Biochemist: The target is a NUDIX hydrolase: MLILIAGPYRSGTNDDPALIAQNMHQMEEVALAVYRKGHMPVCGEWTALPLIKTAGSTQLGDAIFNELFHPAAVRLIDHCDGVLRVGGPSSGADEMMREAERKGKLRFWALDEITNRILTAPTD

The starting design is a 63-residue minibinder: PFDYMERQMTPEERREFHKGMRDILPIPMDIFREELLELGVYSEEEVDRIIDDYRDFMLERLR

Predicted complex (target, then binder):
């Protein structure tokens, strides 16, 4: 499955780079676990942040960042099989879960809700 | 992007993850192309150049 990892990025950080990095590290720890269950993880930040810089963004929360970041993450859900909610409070991540529901996508709230595909995959 | 996760992966896991990311790359490229056009501040030529630069960056990162 292609599984979107949704969690806080800037929420709760006051834009402190160390706290933002901690949020990314927590999402990436979960992403690694999803990968090792035989699925493909994706974070919206992995795809959007490089693009936003290429488009000319120079600061978090500038016009380019605000216009591209969250809408792209929401559109990415259409291409995913499900969304896994991780981490602390985030209105953006909670919106991702509502969008997954509205789009009929799988919703996961913990790693153990995701089937370990490596151990359960048929060997033909 | 994904540097923290990659440091914990084996070389084989990293190679396979990079291939998976390359395989899905057209998805964010298409999404971002549409978003950039919808903003109305970029010409089609500017959008194409931005997306080409993004693609080249991501493919180099995912070698």
């Amino acid at each position: 499955m292609l599984i979107l990892i949704a969690g806080p990025y800037r929420s709760g950080t006051n834009d402190d780079p160390a706290l933002i990095a901690q949020n990314m590290h927590q999402m990436e720890e979960v992403a690694l676990a999803v990968y090792r269950k035989g699925h493909m993880p994706v974070c919206g930040e992995w795809t959007a942040l490089p693009l936003i810089k290429t488009a000319g963004s120079t600061q978090l929360g500038d016009a380019i960042f605000n216009e591209l970041f969250h809408p792209a993450a929401v559109r990415l859900i259409d291409h995913c099989d499900g969304v896994l909610r991780v981490g602390g409070p985030s209105s953006g991540a909670d919106e991702m879960m509502r969008e997954a529901e509205r789009k009929g996508k799988l919703r996961f709230w913990a790693l153990d809700e995701i089937t370990n595909r490596i151990l359960t995959a048929p060997t033909d | 992007p994904f540097d923290y996760m990659e440091r914990q992966m084996t070389p084989e896991e990293r190679r396979e993850f990079h291939k998976g990311m390359r395989d899905i790359l057209p998805i964010p490229m298409d999404i971002f192309r549409e978003e950039l056009l919808e903003l109305g501040v970029y010409s089609e030529e500017e959008v194409d150049r931005i997306i080409d630069d993004y693609r080249d960056f991501m493919l180099e990162r995912l070698r």

Where do they meet?

Structural biologist: The binder's three helices cover a mostly helical site. Target Leu32, Tyr35, Met40 and Trp46 form a nonpolar patch, and the surface continues past Thr47 and Leu51 to Leu68 and Ala72. The target also offers charged partners, including Glu28, Arg36 and Arg75. All the structures and binding effects here, however reasonable they look, are computed rather than measured. Each mutant is compared with the working design, the best one so far.

Biochemist: What do D3E, Y4F and D30P do to the starting binder?

Structural biologist: Predicted binding stays about the same. Binder Phe4 lies against target His25, Glu28 and Glu29 as tyrosine does, but without the hydroxyl it loses a hydrogen bond to Glu29. Binder position 3 only grazes the target, and position 30 has no lasting contact. That bond seems dispensable in this combination, and the starting design stays.

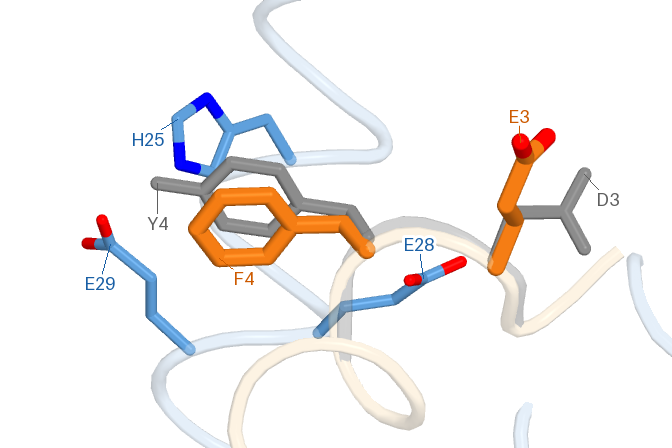
Y4F and D3E near target His25, Glu28 and Glu29, with old side chains gray, new ones orange and target residues blue. Dashes in these pictures mark polar contacts in a single prediction; the text goes by what most predictions agree on, which may be fewer bonds.

Biochemist: What about Y42F, in a binder loop?

Structural biologist: The calculation has no real preference. Binder Tyr42 hydrogen-bonds to the backbone of target Ala55, whereas phenylalanine only brushes that residue. This hydroxyl apparently adds little, but removing it gains nothing, so tyrosine remains.

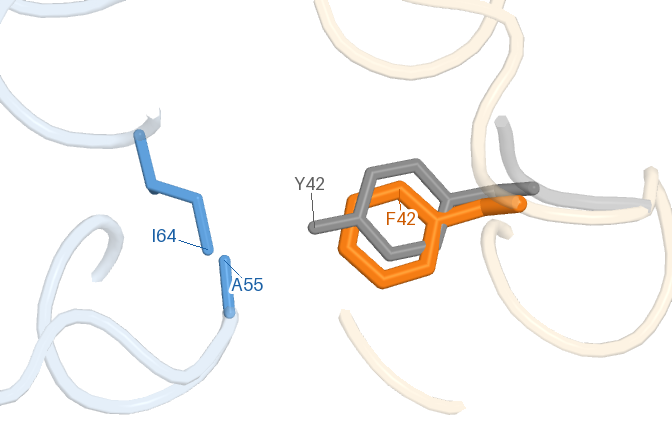
Y42F beside target Ala55 and Ile64.

Biochemist: And I50L, in the third helix?

Structural biologist: It is predicted to bind about as well, and is not kept. Binder Ile50 rests on target Thr54 and Ala55, which the differently branched leucine hardly reaches. Binder Phe2 also loses a backbone hydrogen bond with target Glu28. Neither loss appears to matter much.

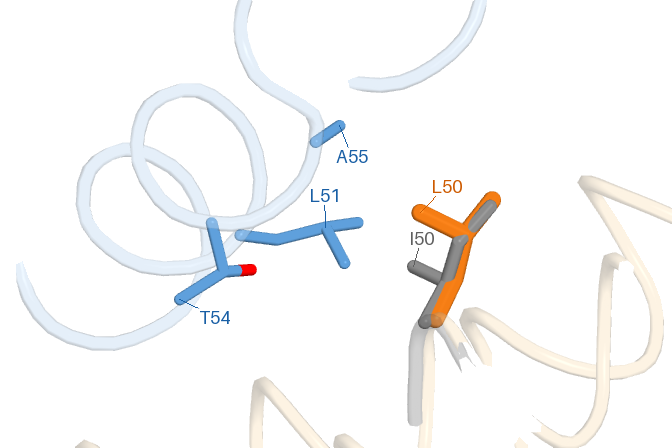
I50L with target Leu51, Thr54 and Ala55.

Biochemist: How does E35L with I51L fare?

Structural biologist: This mutant is a better predicted binder and becomes the working design. In the second helix, binder Glu35 lies against target Leu68, Pro71, Ala72 and Arg75. Leucine keeps those contacts while giving up a hydrogen bond to the Ala72 backbone. That mostly nonpolar setting may suit leucine, which avoids the cost of stripping water from a carboxylate. Binder position 51 has scant target contact either way, though the pair must share the credit.

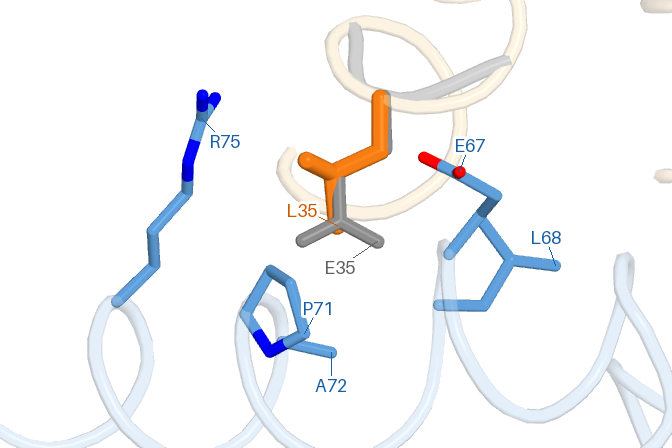
E35L among target Glu67, Leu68, Pro71, Ala72 and Arg75.

Biochemist: From there, what happens with E13L and L35Q?

Structural biologist: The pair is strongly disfavored by the calculation and is dropped. No reliable bound arrangement emerges, so I can reason only from the old contacts. Binder Glu13, in the second helix, lies against target Tyr35 and forms a salt bridge with Arg36, which leucine cannot make. Glutamine meanwhile returns a polar group to binder position 35. Either could be responsible.

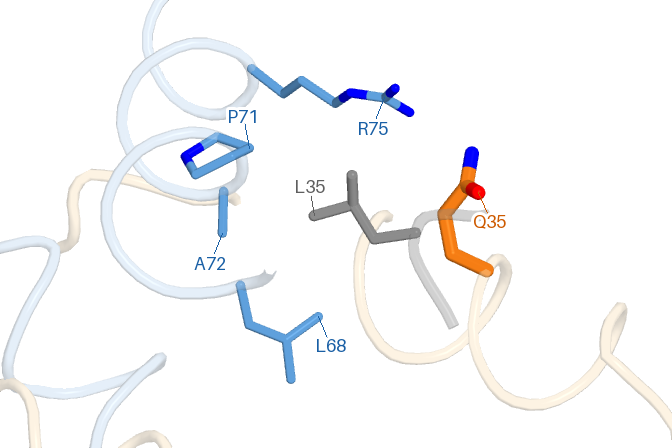
L35Q laid onto the working design's pose, with target Leu68, Pro71, Ala72 and Arg75.

Biochemist: What about P28H and F32Y, both in the second helix?

Structural biologist: They leave predicted binding essentially level, and neither is kept. Binder His28 retains proline's contact with target Thr47, adds a hydrogen bond to it and reaches Leu76. Binder Tyr32 keeps phenylalanine's neighbors and adds hydrogen bonds to target Thr47 and the backbone of Thr47 and Ala48. Desolvation may offset these gains, as may losses elsewhere, such as binder Leu35 parting from target Leu68.

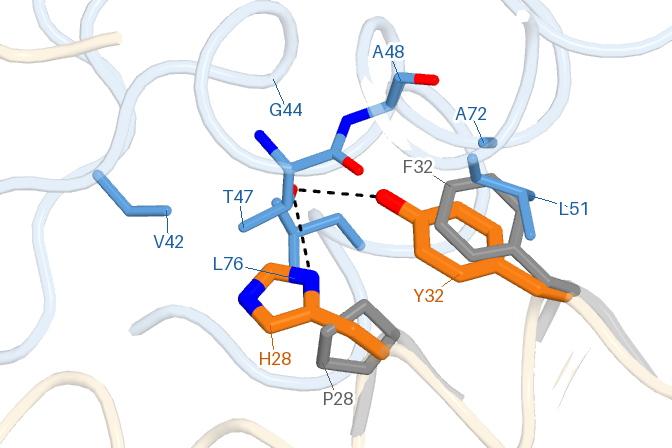
F32Y and P28H with target Val42, Thr47, Ala48, Leu51, Ala72 and Leu76.

Biochemist: And Q8E, F17V and I24E together?

Structural biologist: That mutant is predicted to bind far worse and is set aside, with no trustworthy model of the complex. In the working design, second-helix Phe17 sits against target Tyr35, Met40 and Trp46, a space valine probably cannot fill. The other replacements put charges where binder Gln8 meets target Leu32 and binder Ile24 meets target Val42. All three could hurt.

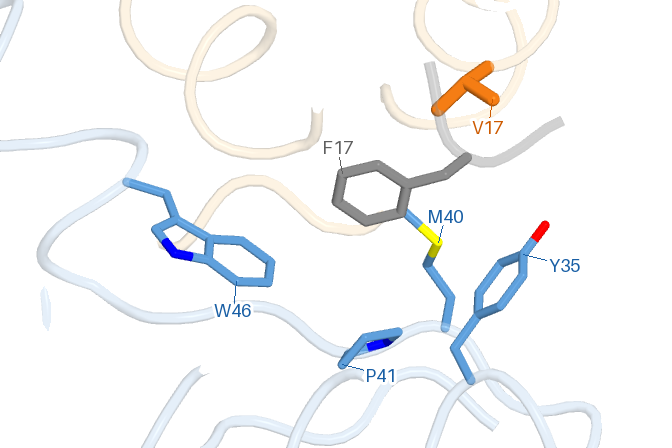
F17V laid onto the working design's pose, with target Tyr35, Met40, Pro41 and Trp46.

Biochemist: What does L39E do alone?

Structural biologist: It is neither favored nor disfavored by the calculation, so leucine stays. Binder Leu39, late in the second helix, touches target Glu67 and Leu68. Glutamate loses Leu68 and sits near the like charge of Glu67. That looks unfavorable, and the contacts do not explain why it is tolerated.

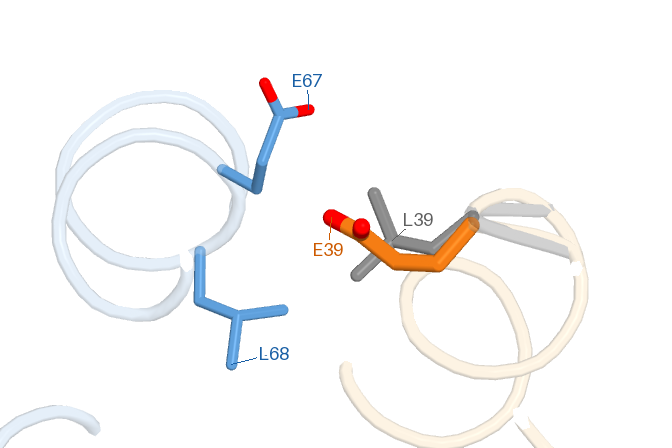
L39E beside target Glu67 and Leu68.

Biochemist: How about M9F, E13M and M21I?

Structural biologist: They make a poorer predicted binder and are not carried forward. Binder Phe9, in a loop, still meets target Leu32 and Tyr35, and binder Ile21, in the second helix, still meets target Met40 and Trp46. Binder Met13, however, loses the salt bridge to target Arg36 and most contact with Tyr35, while binder Gln8 loses its backbone hydrogen bond with that arginine. I suspect these losses, although no replacement is isolated.

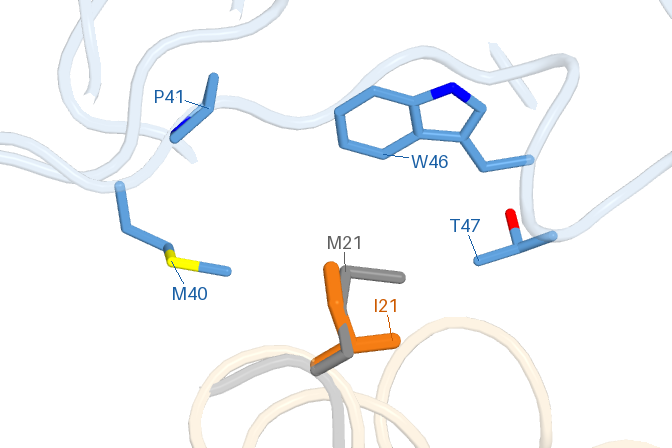
M21I with target Met40, Pro41, Trp46 and Thr47.

Biochemist: What is the effect of M5E, in the first helix?

Structural biologist: Predicted binding is much worse, and methionine stays. Binder Met5 nestles among target Glu28, Ala31, Leu32 and Trp46. The mutant cannot be placed with confidence, but glutamate would presumably bury a charge on a largely nonpolar surface, next to another acid. Here a single replacement accounts for the result.

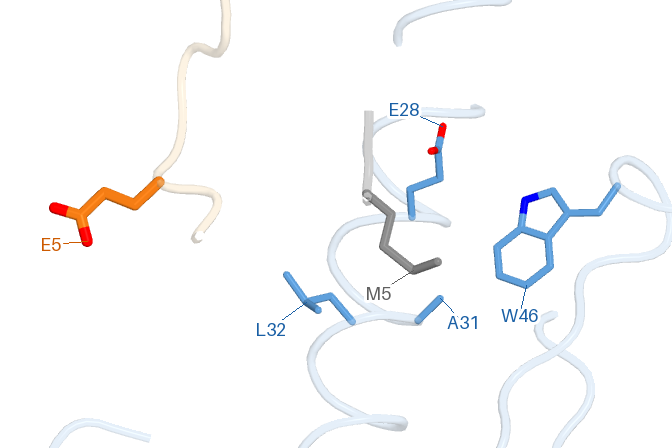
M5E laid onto the working design's pose, with target Glu28, Ala31, Leu32 and Trp46.

Biochemist: And P1M, F17L and E34Y?

Structural biologist: This is a far poorer predicted binder, discarded with its placement uncertain. Leucine keeps binder position 17 hydrophobic but removes the ring that lies against target Tyr35 and Trp46. Binder Pro1 also touches target Trp46, and tyrosine cannot reproduce the salt bridge from binder Glu34 to target Arg75, so the cause may be shared.

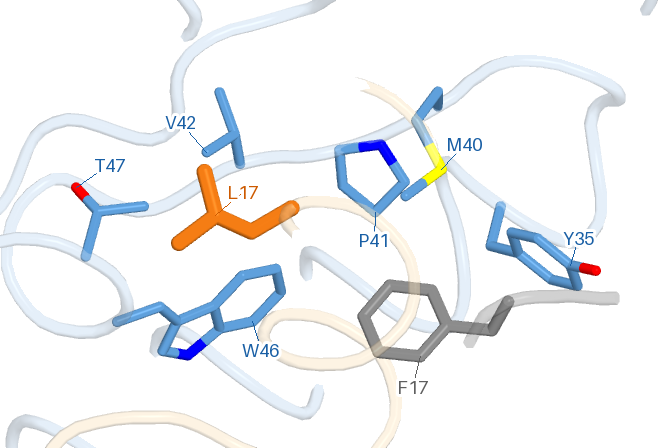
F17L laid onto the working design's pose, with target Tyr35, Met40, Pro41, Val42, Trp46 and Thr47.

Biochemist: What does L39M do alone?

Structural biologist: It is favored by the calculation and joins the working design. Binder Met39 keeps leucine's contacts with target Glu67 and Leu68 and extends to Ile64. A longer, flexible, nonpolar chain plausibly covers surface that neither leucine nor glutamate reaches. Binder Phe2 also regains its backbone hydrogen bond with target Glu28, though that bond comes and goes without tracking the outcomes.

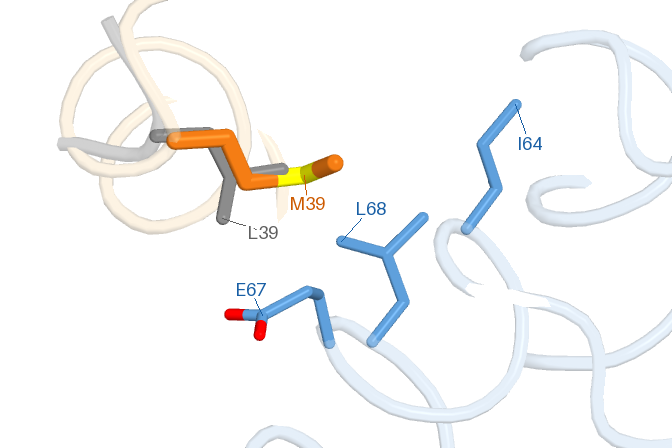
L39M with target Ile64, Glu67 and Leu68.

Biochemist: What about Q8L with Y42F?

Structural biologist: Expected binding hardly moves, so the working design stands. In the first helix, binder Leu8 preserves glutamine's contact with target Leu32 and the backbone hydrogen bond with Arg36, suggesting the side-chain amide is unnecessary. Binder Phe42 again gives up the bond to target Ala55 at no evident cost.

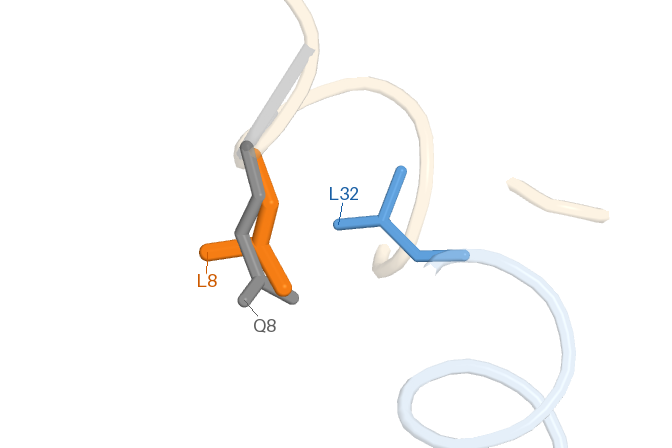
Q8L beside target Leu32.

Biochemist: How do F17I, G20S and I27L fare?

Structural biologist: They are heavily disfavored by the calculation, which finds no dependable pose, and none is kept. Isoleucine takes away the aromatic ring at binder position 17, serine adds bulk where binder Gly20 skims target Met40, and leucine reshapes the side chain facing target His79. Valine, leucine and isoleucine in place of binder Phe17 all accompany large losses. That implicates the ring, although each comes with other replacements.

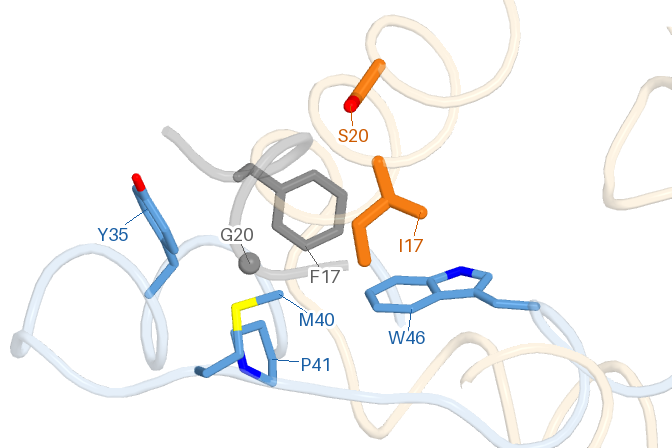
F17I and G20S laid onto the working design's pose, with target Tyr35, Met40, Pro41 and Trp46.

Biochemist: And R63Q, at the binder's C-terminus?

Structural biologist: It is a comparable predicted binder and is not adopted here. Neither arginine nor glutamine makes a persistent contact with the target, which fits that result.

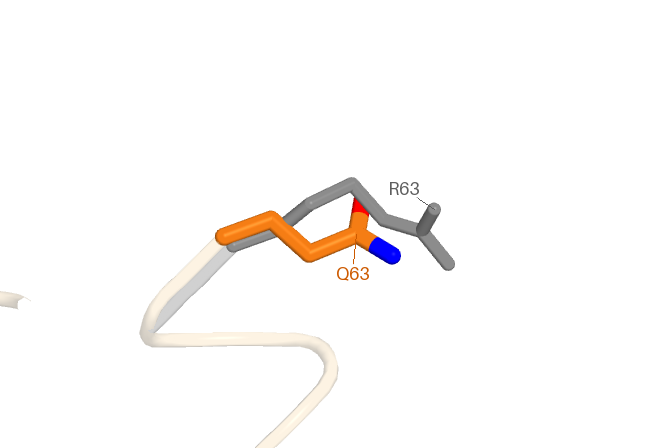
R63Q, with no target residue close enough to be drawn.

Biochemist: What happens with F32S, E34D and L62M?

Structural biologist: The mutant is predicted to bind better, and all three enter the working design. Binder Phe32 contacts target Thr47, Ala48, Leu51 and Ala72, of which serine keeps only Leu51. The shorter binder Asp34 loses the salt bridge to target Arg75, and position 62, in the binder's third helix, stays clear of the interface.

Elsewhere, binder Phe17 gains target Pro41 and binder Asp53 gains target Thr54, while contacts with target Val42 and Ile64 lapse. A smaller side chain might let the helices settle differently, but the contacts offer no clear explanation.

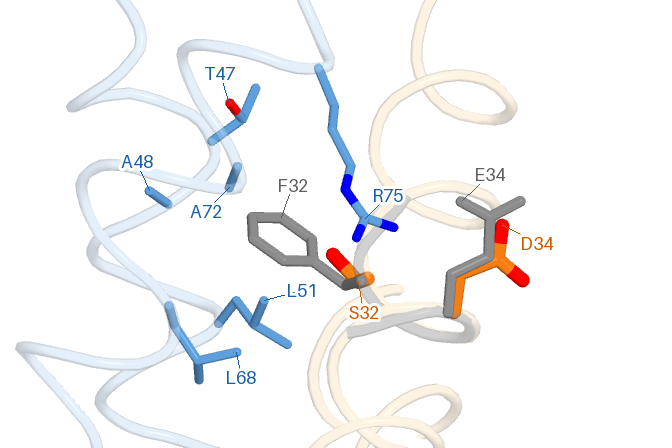
F32S and E34D with target Thr47, Ala48, Leu51, Leu68, Ala72 and Arg75.

Biochemist: How about Y4H, E16R and Y42F?

Structural biologist: The calculation rates this mutant about even with the working design, which stays. Binder His4 reproduces tyrosine's contacts, including the hydrogen bond to target Glu29. Binder position 16 only grazes target Tyr35 with either charge, and binder Phe42 once more loses the bond to target Ala55. These positions appear fairly tolerant.

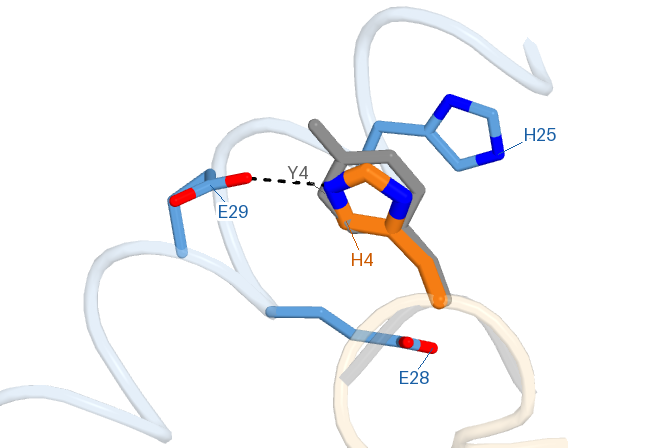
Y4H with target His25, Glu28 and Glu29.

Biochemist: And P28A, D53K and R63Q?

Structural biologist: Together they give a better predicted binder and are carried forward. Binder Ala28 touches target Thr47 as proline does, binder Lys53 touches target Thr54 as aspartate does, and binder Gln63 has no stable partner. Binder Ile24 gains target Met40 and Val42, while binder Phe17 loses target Pro41 and a backbone hydrogen bond with Tyr35.

Alanine may make the second helix more regular, since proline lacks a backbone hydrogen-bond donor. R63Q alone is neutral in an earlier background, which points toward the other two replacements without separating them.

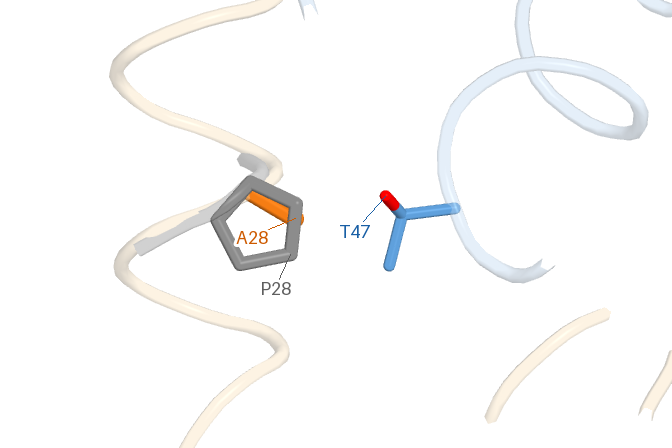
P28A beside target Thr47.

Biochemist: Which design is best overall?

Structural biologist: That one, which has a confidently modelled interface and is predicted to bind far better than the start. It carries P28A, F32S, E34D, E35L, L39M, I51L, D53K, L62M and R63Q: PFDYMERQMTPEERREFHKGMRDILPIAMDISRDLLLEMGVYSEEEVDRILDKYRDFMLERMQ

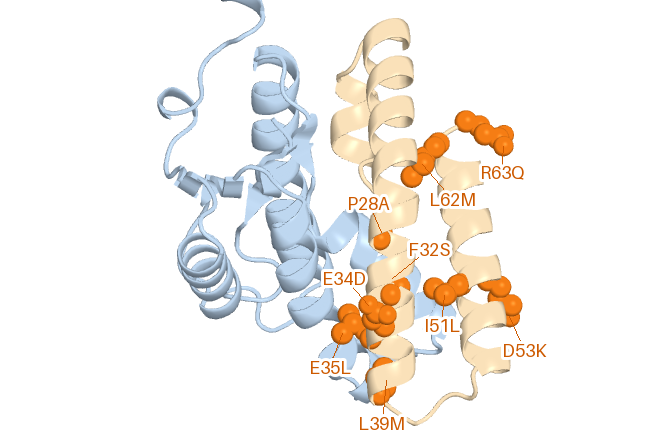
The final complex, with the target pale blue, the binder pale orange and side chains that differ from the start as orange spheres.

Biochemist: So what does this target want from a binder?

Structural biologist: The predictions favor nonpolar cover for target Leu32, Tyr35, Met40 and Trp46, supplied by binder Met5 and, on less direct evidence, the ring of Phe17. They also appear to favor binder Glu13 paired with target Arg36. Around target Ile64, Leu68 and Ala72, they prefer methionine at binder position 39 and probably leucine at 35. Small residues at binder positions 28 and 32, facing target Thr47 and Leu51, are favored as parts of combinations.

They argue against an acid at binder position 5, and against combinations that remove the ring at 17 or the acid at 13. Hydrogen bonds are a weak guide here: adding them around target Thr47 brings no predicted gain, and removing those from the hydroxyls of binder Tyr4 and Tyr42 brings no evident loss.